# Design review of a nanobody against a bacterial DUF2384 domain-containing protein

An aspartate near the end of a helix marks this site on the target, a bacterial DUF2384 domain-containing protein. Its carboxylate offers a hydrogen-bond acceptor beside a largely hydrophobic stretch of helical surface.

Target sequence: MASFPQLLNRLYEGEVVDTADLARVSAAHPRSVLRWRVNNATPRRQTEERLLELRAVVDLTRDVMRDDAARSWMRAPNPDLGYEKPLDLVATGQYKRVIDLLLALSEGVTT

Starting nanobody: DVQLVESGGGLVQPGGSLRLSCAASGRILGFFAMGWFRQAPGKEREFIGAIILSVGLPYYALSEKGRFTISRDNSKNTLYLQMNSLRPEDTAVYYCAAGGGFLGRGGGEVYWGQGTLVTVSS

All structures and effects on binding here come from structure prediction, so they are plausible estimates and not measurements. Residues are numbered sequentially along each chain, without an antibody numbering scheme.

In the starting binder, CDR1 lays Phe32 against target Ala56, Asp59 and Leu60. CDR2 brings Ile52, Val55, Leu57 and Tyr59 to a surface that includes target Tyr95, Lys96, Ile99 and Leu103. In CDR3, the Gly101 backbone hydrogen-bonds to the aspartate, target Asp63, with Phe102 packed alongside. Each mutant alters the binder and is compared with the running best, initially the starting design.

1. The CDR2 mutation p.Leu57Ala is predicted to destabilize the complex strongly. Leucine rests against target Lys96, whose long side chain offers a hydrocarbon surface as well as a charge. Alanine is probably too short to cover it, although the mutant has no reliable pose to confirm this.

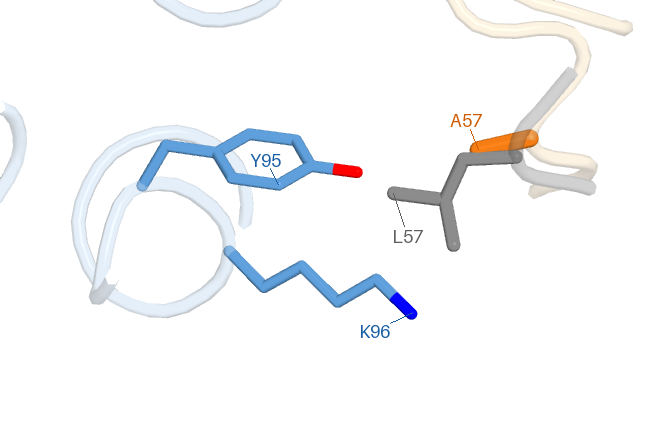
Binder p.Leu57Ala near target Tyr95 and Lys96, with the old side chain gray, the new one orange and target residues blue. Here and below, any dashes link polar atoms that lie close in one sampled model; the discussion ignores those that don't recur across predictions.

2. Also in CDR2, p.Val55Met is computed to be highly unfavorable. Valine sits among target Leu52, Glu53 and Tyr95, whereas the methionine mutant cannot be placed with confidence. A space that suits a compact, branched side chain may have no room for a longer one.

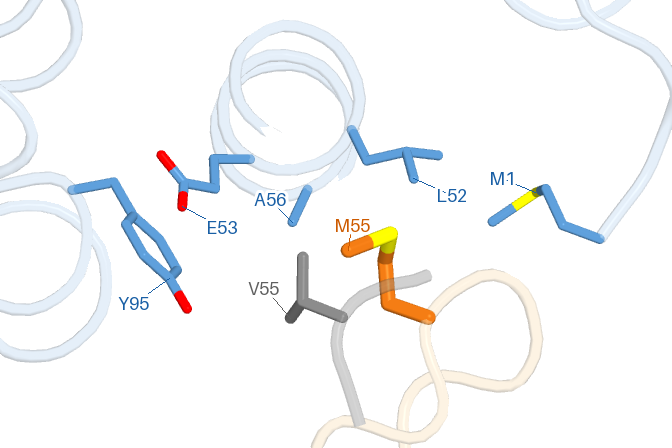
Binder p.Val55Met with target Leu52, Glu53, Ala56 and Tyr95.

3. In CDR3, p.Gly106Arg is predicted to stabilize the complex. Glycine has no consistent target contact, while arginine grazes target Asp63, Val64 and Ser106. A positive charge near the aspartate may help, but such light contacts explain little. This mutant becomes the running best.

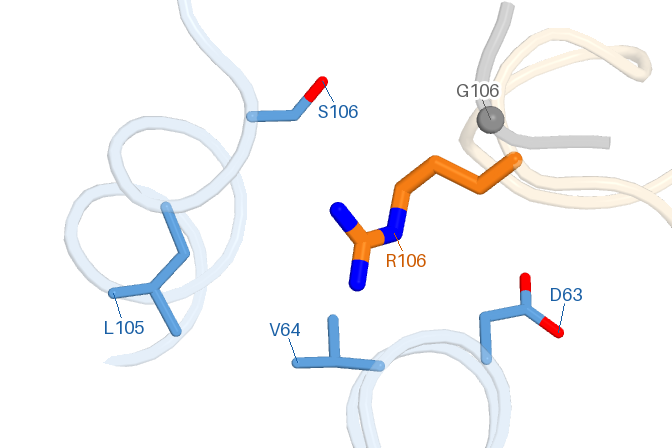
Binder p.Gly106Arg with target Asp63, Val64, Leu105 and Ser106.

4. With p.Leu57Glu, the complex is predicted to be strongly destabilized. Glutamate still lies against target Lys96 and adds a salt bridge to it, but binder Val55 loses its packing with target Ala56. The ion pair apparently cannot repay the cost of drawing a carboxylate out of water and disturbing nearby packing.

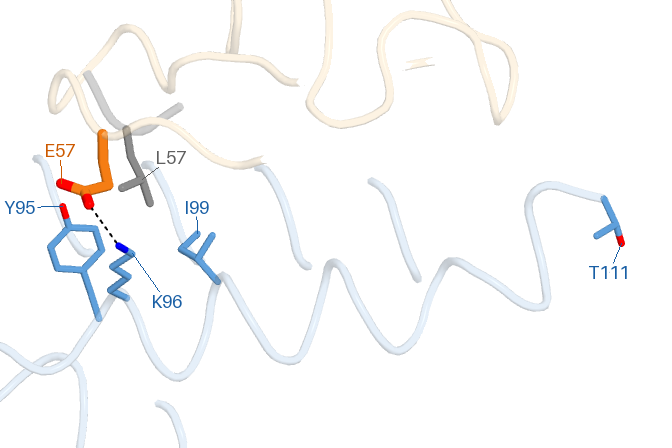
Binder p.Leu57Glu with target Tyr95, Lys96, Ile99 and Thr111.

5. The mutation p.Pro58Asp, in CDR2, is computed to be very unfavorable. Proline only brushes target Thr111, and the aspartate mutant yields no dependable pose. With so little direct contact to lose, the cause may be the new charge or the loss of proline's restraint on the backbone.

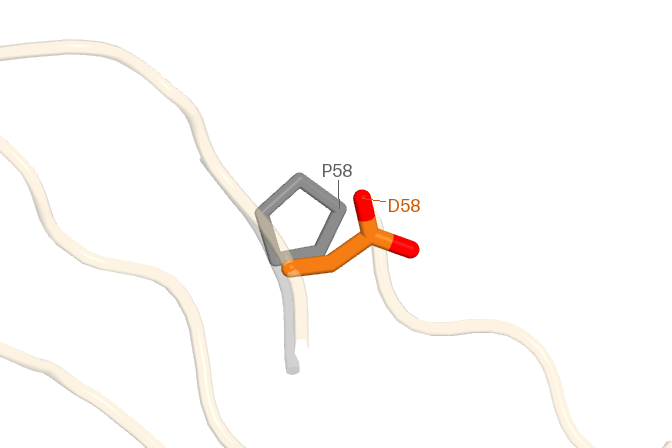
Binder p.Pro58Asp, with no target residue close enough to draw.

6. In CDR3, p.Phe102Leu is computed to be neutral. The ring packs against target Leu60, Asp63, Val64 and Ser106, of which leucine keeps only Ser106. Binder Leu62 meanwhile gains contact with target Val109, which may compensate. The running best retains phenylalanine.

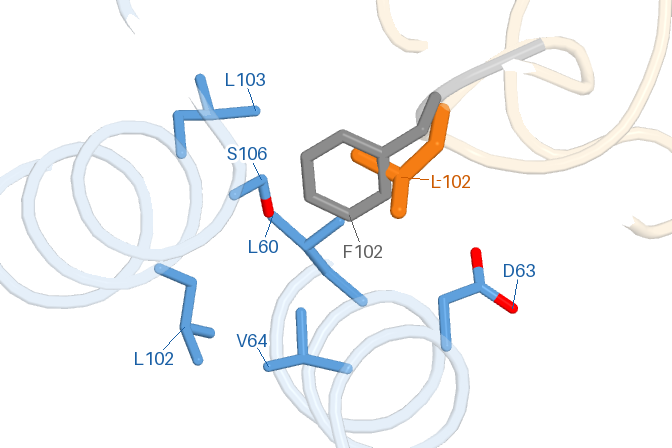
Binder p.Phe102Leu with target Leu60, Asp63, Val64 and Ser106.

7. The mutation p.Pro58Ser is predicted to destabilize the complex. Serine skims target Thr111 just as proline does, so the contacts do not explain the loss. Since an uncharged replacement also fares poorly, though less so than aspartate, proline probably helps shape the backbone between binder Leu57 and Tyr59.

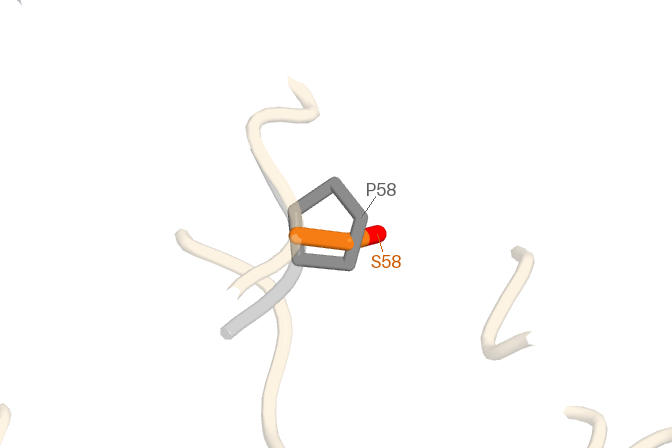
Binder p.Pro58Ser, with no target residue near enough to show.

8. The CDR3 mutation p.Gly107Asp is computed to be favorable. Neither residue holds a contact with the target, but the interface shifts. Binder Ser54 gains a hydrogen bond to the target Leu52 backbone, and binder Leu103 and Arg105 settle against target Ser106 and Asp63, respectively. Binder Phe102 gives up target Leu60, Asp63 and Val64. The benefit seems indirect, perhaps because replacing a flexible glycine changes the loop's preferred shape. Asp107 joins Arg106 in the running best.

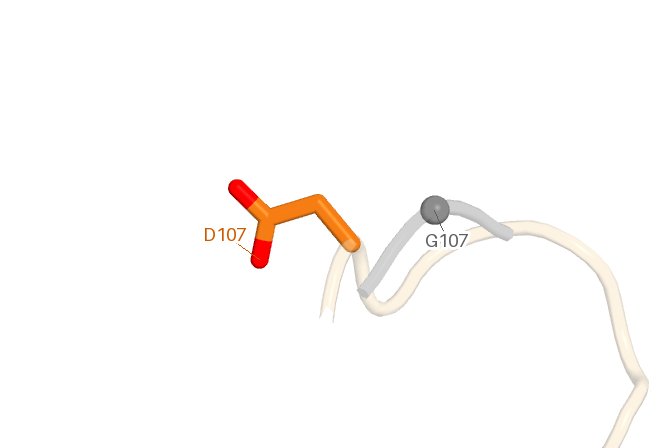
Binder p.Gly107Asp, with the old binder laid onto the new pose and no target residue close enough to draw.

9. In CDR2, p.Ser54Ala is computed to be unfavorable. Removing the hydroxyl removes the hydrogen bond to the target Leu52 backbone, and packing on that residue fades to a light touch. Binder Leu103 also loses target Ser106, and binder Arg105 loses target Val64, so the cost may not be purely local.

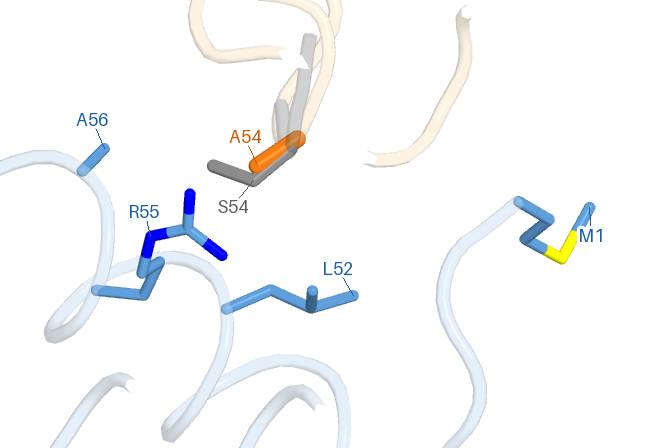
Binder p.Ser54Ala with target Met1, Leu52, Arg55 and Ala56.

10. For p.Leu57Gly, the prediction is a greatly destabilized complex. Leucine now lies against both target Lys96 and Ile99, and the glycine mutant finds no convincing placement. Loss of that hydrophobic cover is the likely cause, possibly compounded by a looser CDR2 backbone.

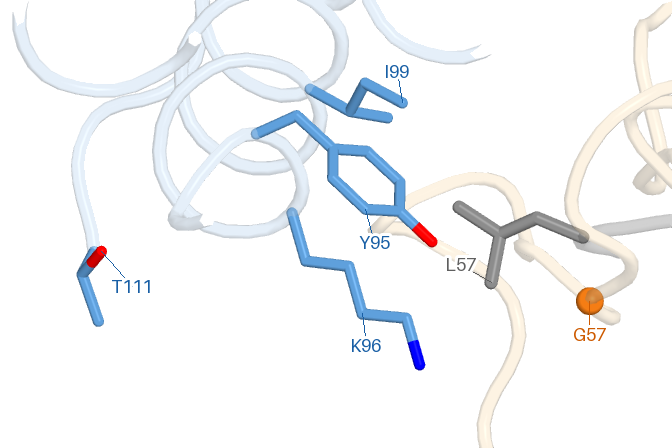
Binder p.Leu57Gly with target Tyr95, Lys96, Ile99 and Thr111.

11. The CDR3 mutation p.Gly101Ser is predicted to stabilize the complex. Serine keeps the backbone hydrogen bond to target Asp63, adds one from its side chain and packs against the same residue. A small hydroxyl donor suits a nearby carboxylate, which plausibly explains the gain. The binder Gly30 backbone also acquires a hydrogen bond to target Arg10. Ser101 is carried forward.

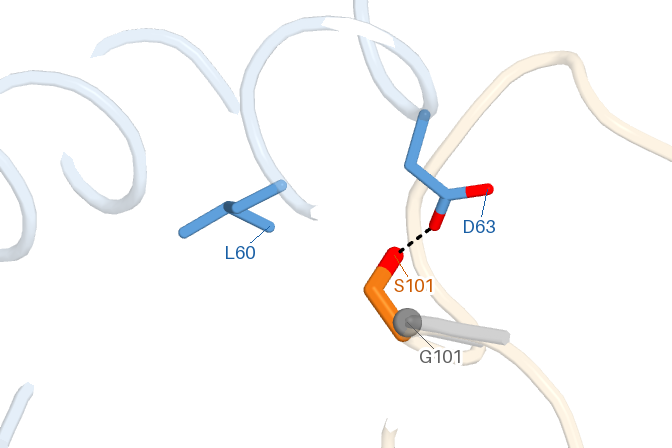
Binder p.Gly101Ser with target Leu60 and Asp63.

12. The mutation p.Leu57Lys is computed to be strongly unfavorable. In the running best, leucine contacts target Lys96, Ile99 and Thr111, while the lysine mutant's pose is too uncertain to read. Lysine has ample length, but would presumably bring a positive charge onto a hydrophobic patch beside the target's own lysine.

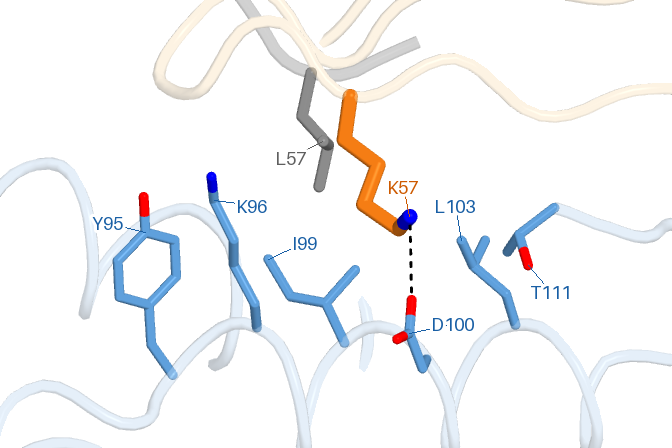
Binder p.Leu57Lys with target Tyr95, Lys96, Ile99 and Thr111.

13. In CDR3, p.Arg105Lys is predicted to leave stability about the same. Arginine makes a backbone-to-backbone hydrogen bond with target Asp63, whereas lysine has only a glancing contact there. Neither that bond nor the guanidinium group appears essential. Arginine stays in the running best.

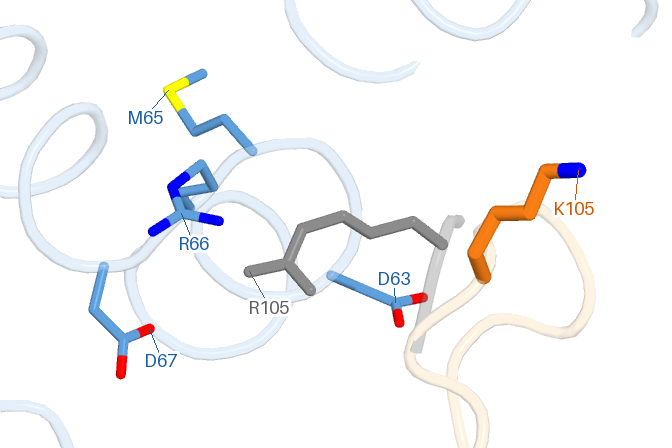
Binder p.Arg105Lys with target Asp63, Met65, Arg66 and Asp67.

14. Made on the current running best, p.Val55Met is again predicted to destabilize the complex severely. Valine here nestles against target Glu53, Ala56 and Tyr95, and methionine gives no trustworthy pose. The apparent limit on size or shape persists despite the CDR3 changes.

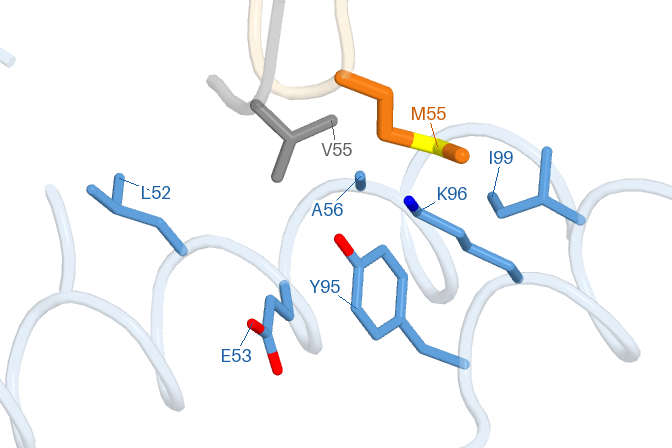
Binder p.Val55Met with target Leu52, Glu53, Ala56 and Tyr95.

15. The CDR3 mutation p.Gly100Phe is computed to be unfavorable. Glycine lightly touches target Asp63, while the ring packs against target Arg10. The binder Gly104 backbone gains a hydrogen bond to target Asp63, and binder Arg105 meets target Val64. However, binder Ser101 loses its backbone bond to Asp63, and binder Phe32 and Leu103 lose target Ala56 and Ser106, respectively. The bulky ring seems to displace better contacts than it creates.

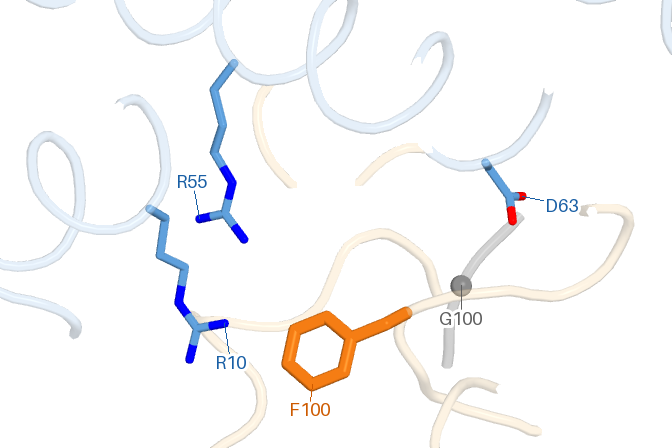
Binder p.Gly100Phe with target Arg10, Arg55 and Asp63.

16. Repeated with binder Ser101 in place, p.Ser54Ala is computed to be neutral. The hydrogen bond to the target Leu52 backbone disappears again, but this time alanine stays packed against that residue and CDR3 keeps its contacts. The hydroxyl may be dispensable when the surrounding packing holds. Serine is retained.

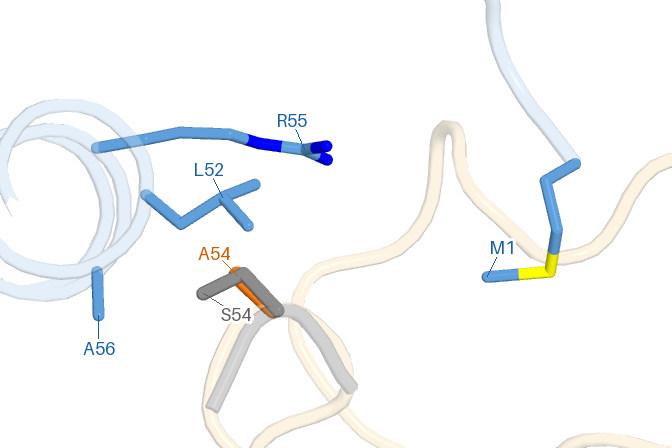
Binder p.Ser54Ala beside target Met1, Leu52, Arg55 and Ala56.

17. The charge reversal p.Arg105Glu has no appreciable predicted effect on stability. The backbone hydrogen bond with target Asp63 gives way to a marginal contact. Tolerance of either sign suggests that charge matters little here, and the running best is unchanged.

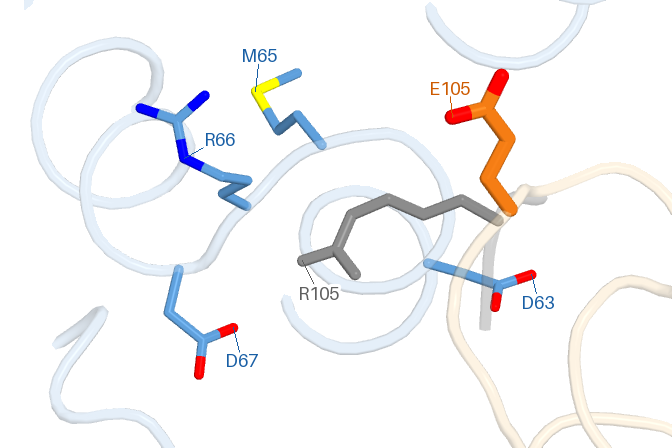
Binder p.Arg105Glu with target Asp63, Met65, Arg66 and Asp67.

18. Removing the side chain with p.Arg105Gly is computed to make little difference. Glycine loses the backbone bond with target Asp63 and forms no lasting contact in its place. Together with lysine and glutamate, it implies that this position contributes little, and the mutation is not adopted.

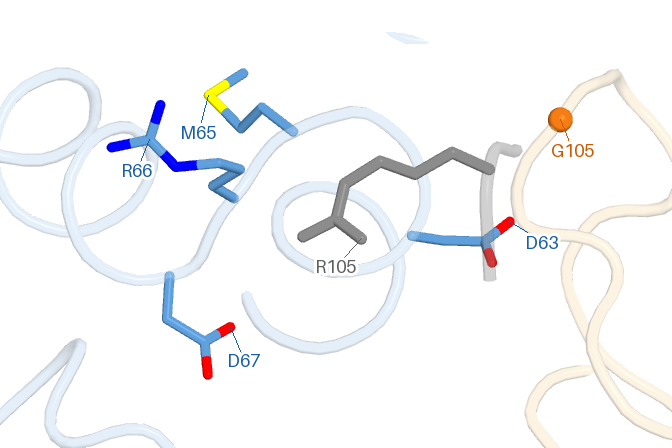
Binder p.Arg105Gly with target Asp63, Met65, Arg66 and Asp67.

The best design overall is mutant 11, which combines p.Gly101Ser, p.Gly106Arg and p.Gly107Asp. It is computed to be far more favorable than the start, and its interface is predicted with confidence.

Final nanobody: DVQLVESGGGLVQPGGSLRLSCAASGRILGFFAMGWFRQAPGKEREFIGAIILSVGLPYYALSEKGRFTISRDNSKNTLYLQMNSLRPEDTAVYYCAAGGSFLGRRDGEVYWGQGTLVTVSS

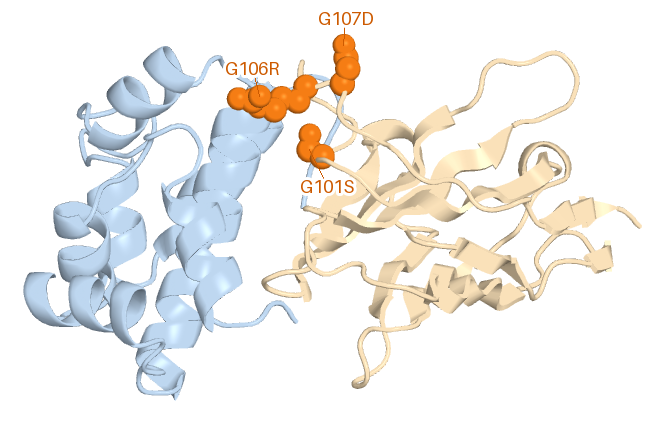
The final complex, with the target pale blue, the binder pale orange and the side chains that differ from the start as orange spheres.

In this complex, binder Arg106 forms a salt bridge with target Asp67 and hydrogen-bonds to the backbone of target Arg62, despite lying near that residue's like charge. These contacts are not seen when the arginine is introduced, so they may depend on the later mutations. The binder's framework also meets the target's C-terminal tail: Phe47 and Leu62 pack against target Val109, and the Tyr60 and Leu62 backbones pair with those of target Thr110 and Gly108.

Against this target, the predictions favor a hydrophobic CDR2 with a close fit. Binder position 57 needs a nonpolar side chain like leucine, long enough to cover target Lys96 and Ile99. Position 55 prefers compact valine beside target Tyr95, and position 58 prefers proline, probably for backbone shape. Serine is the safer choice at 54, although its value depends on context. In CDR3, the predictions favor a small hydrogen-bond donor at 101 for target Asp63, arginine at 106 near target Asp63 and Asp67, and aspartate at 107, which seems to act indirectly. Binder position 102 accepts leucine, and 105 accepts either charge or no side chain. The CDR1 and framework contacts remain untested by mutation. The binder changes to avoid, on these predictions, are shortening or charging position 57 (even to gain a salt bridge), lengthening 55 to methionine, replacing Pro58 with a small polar residue and putting a bulky ring at 100.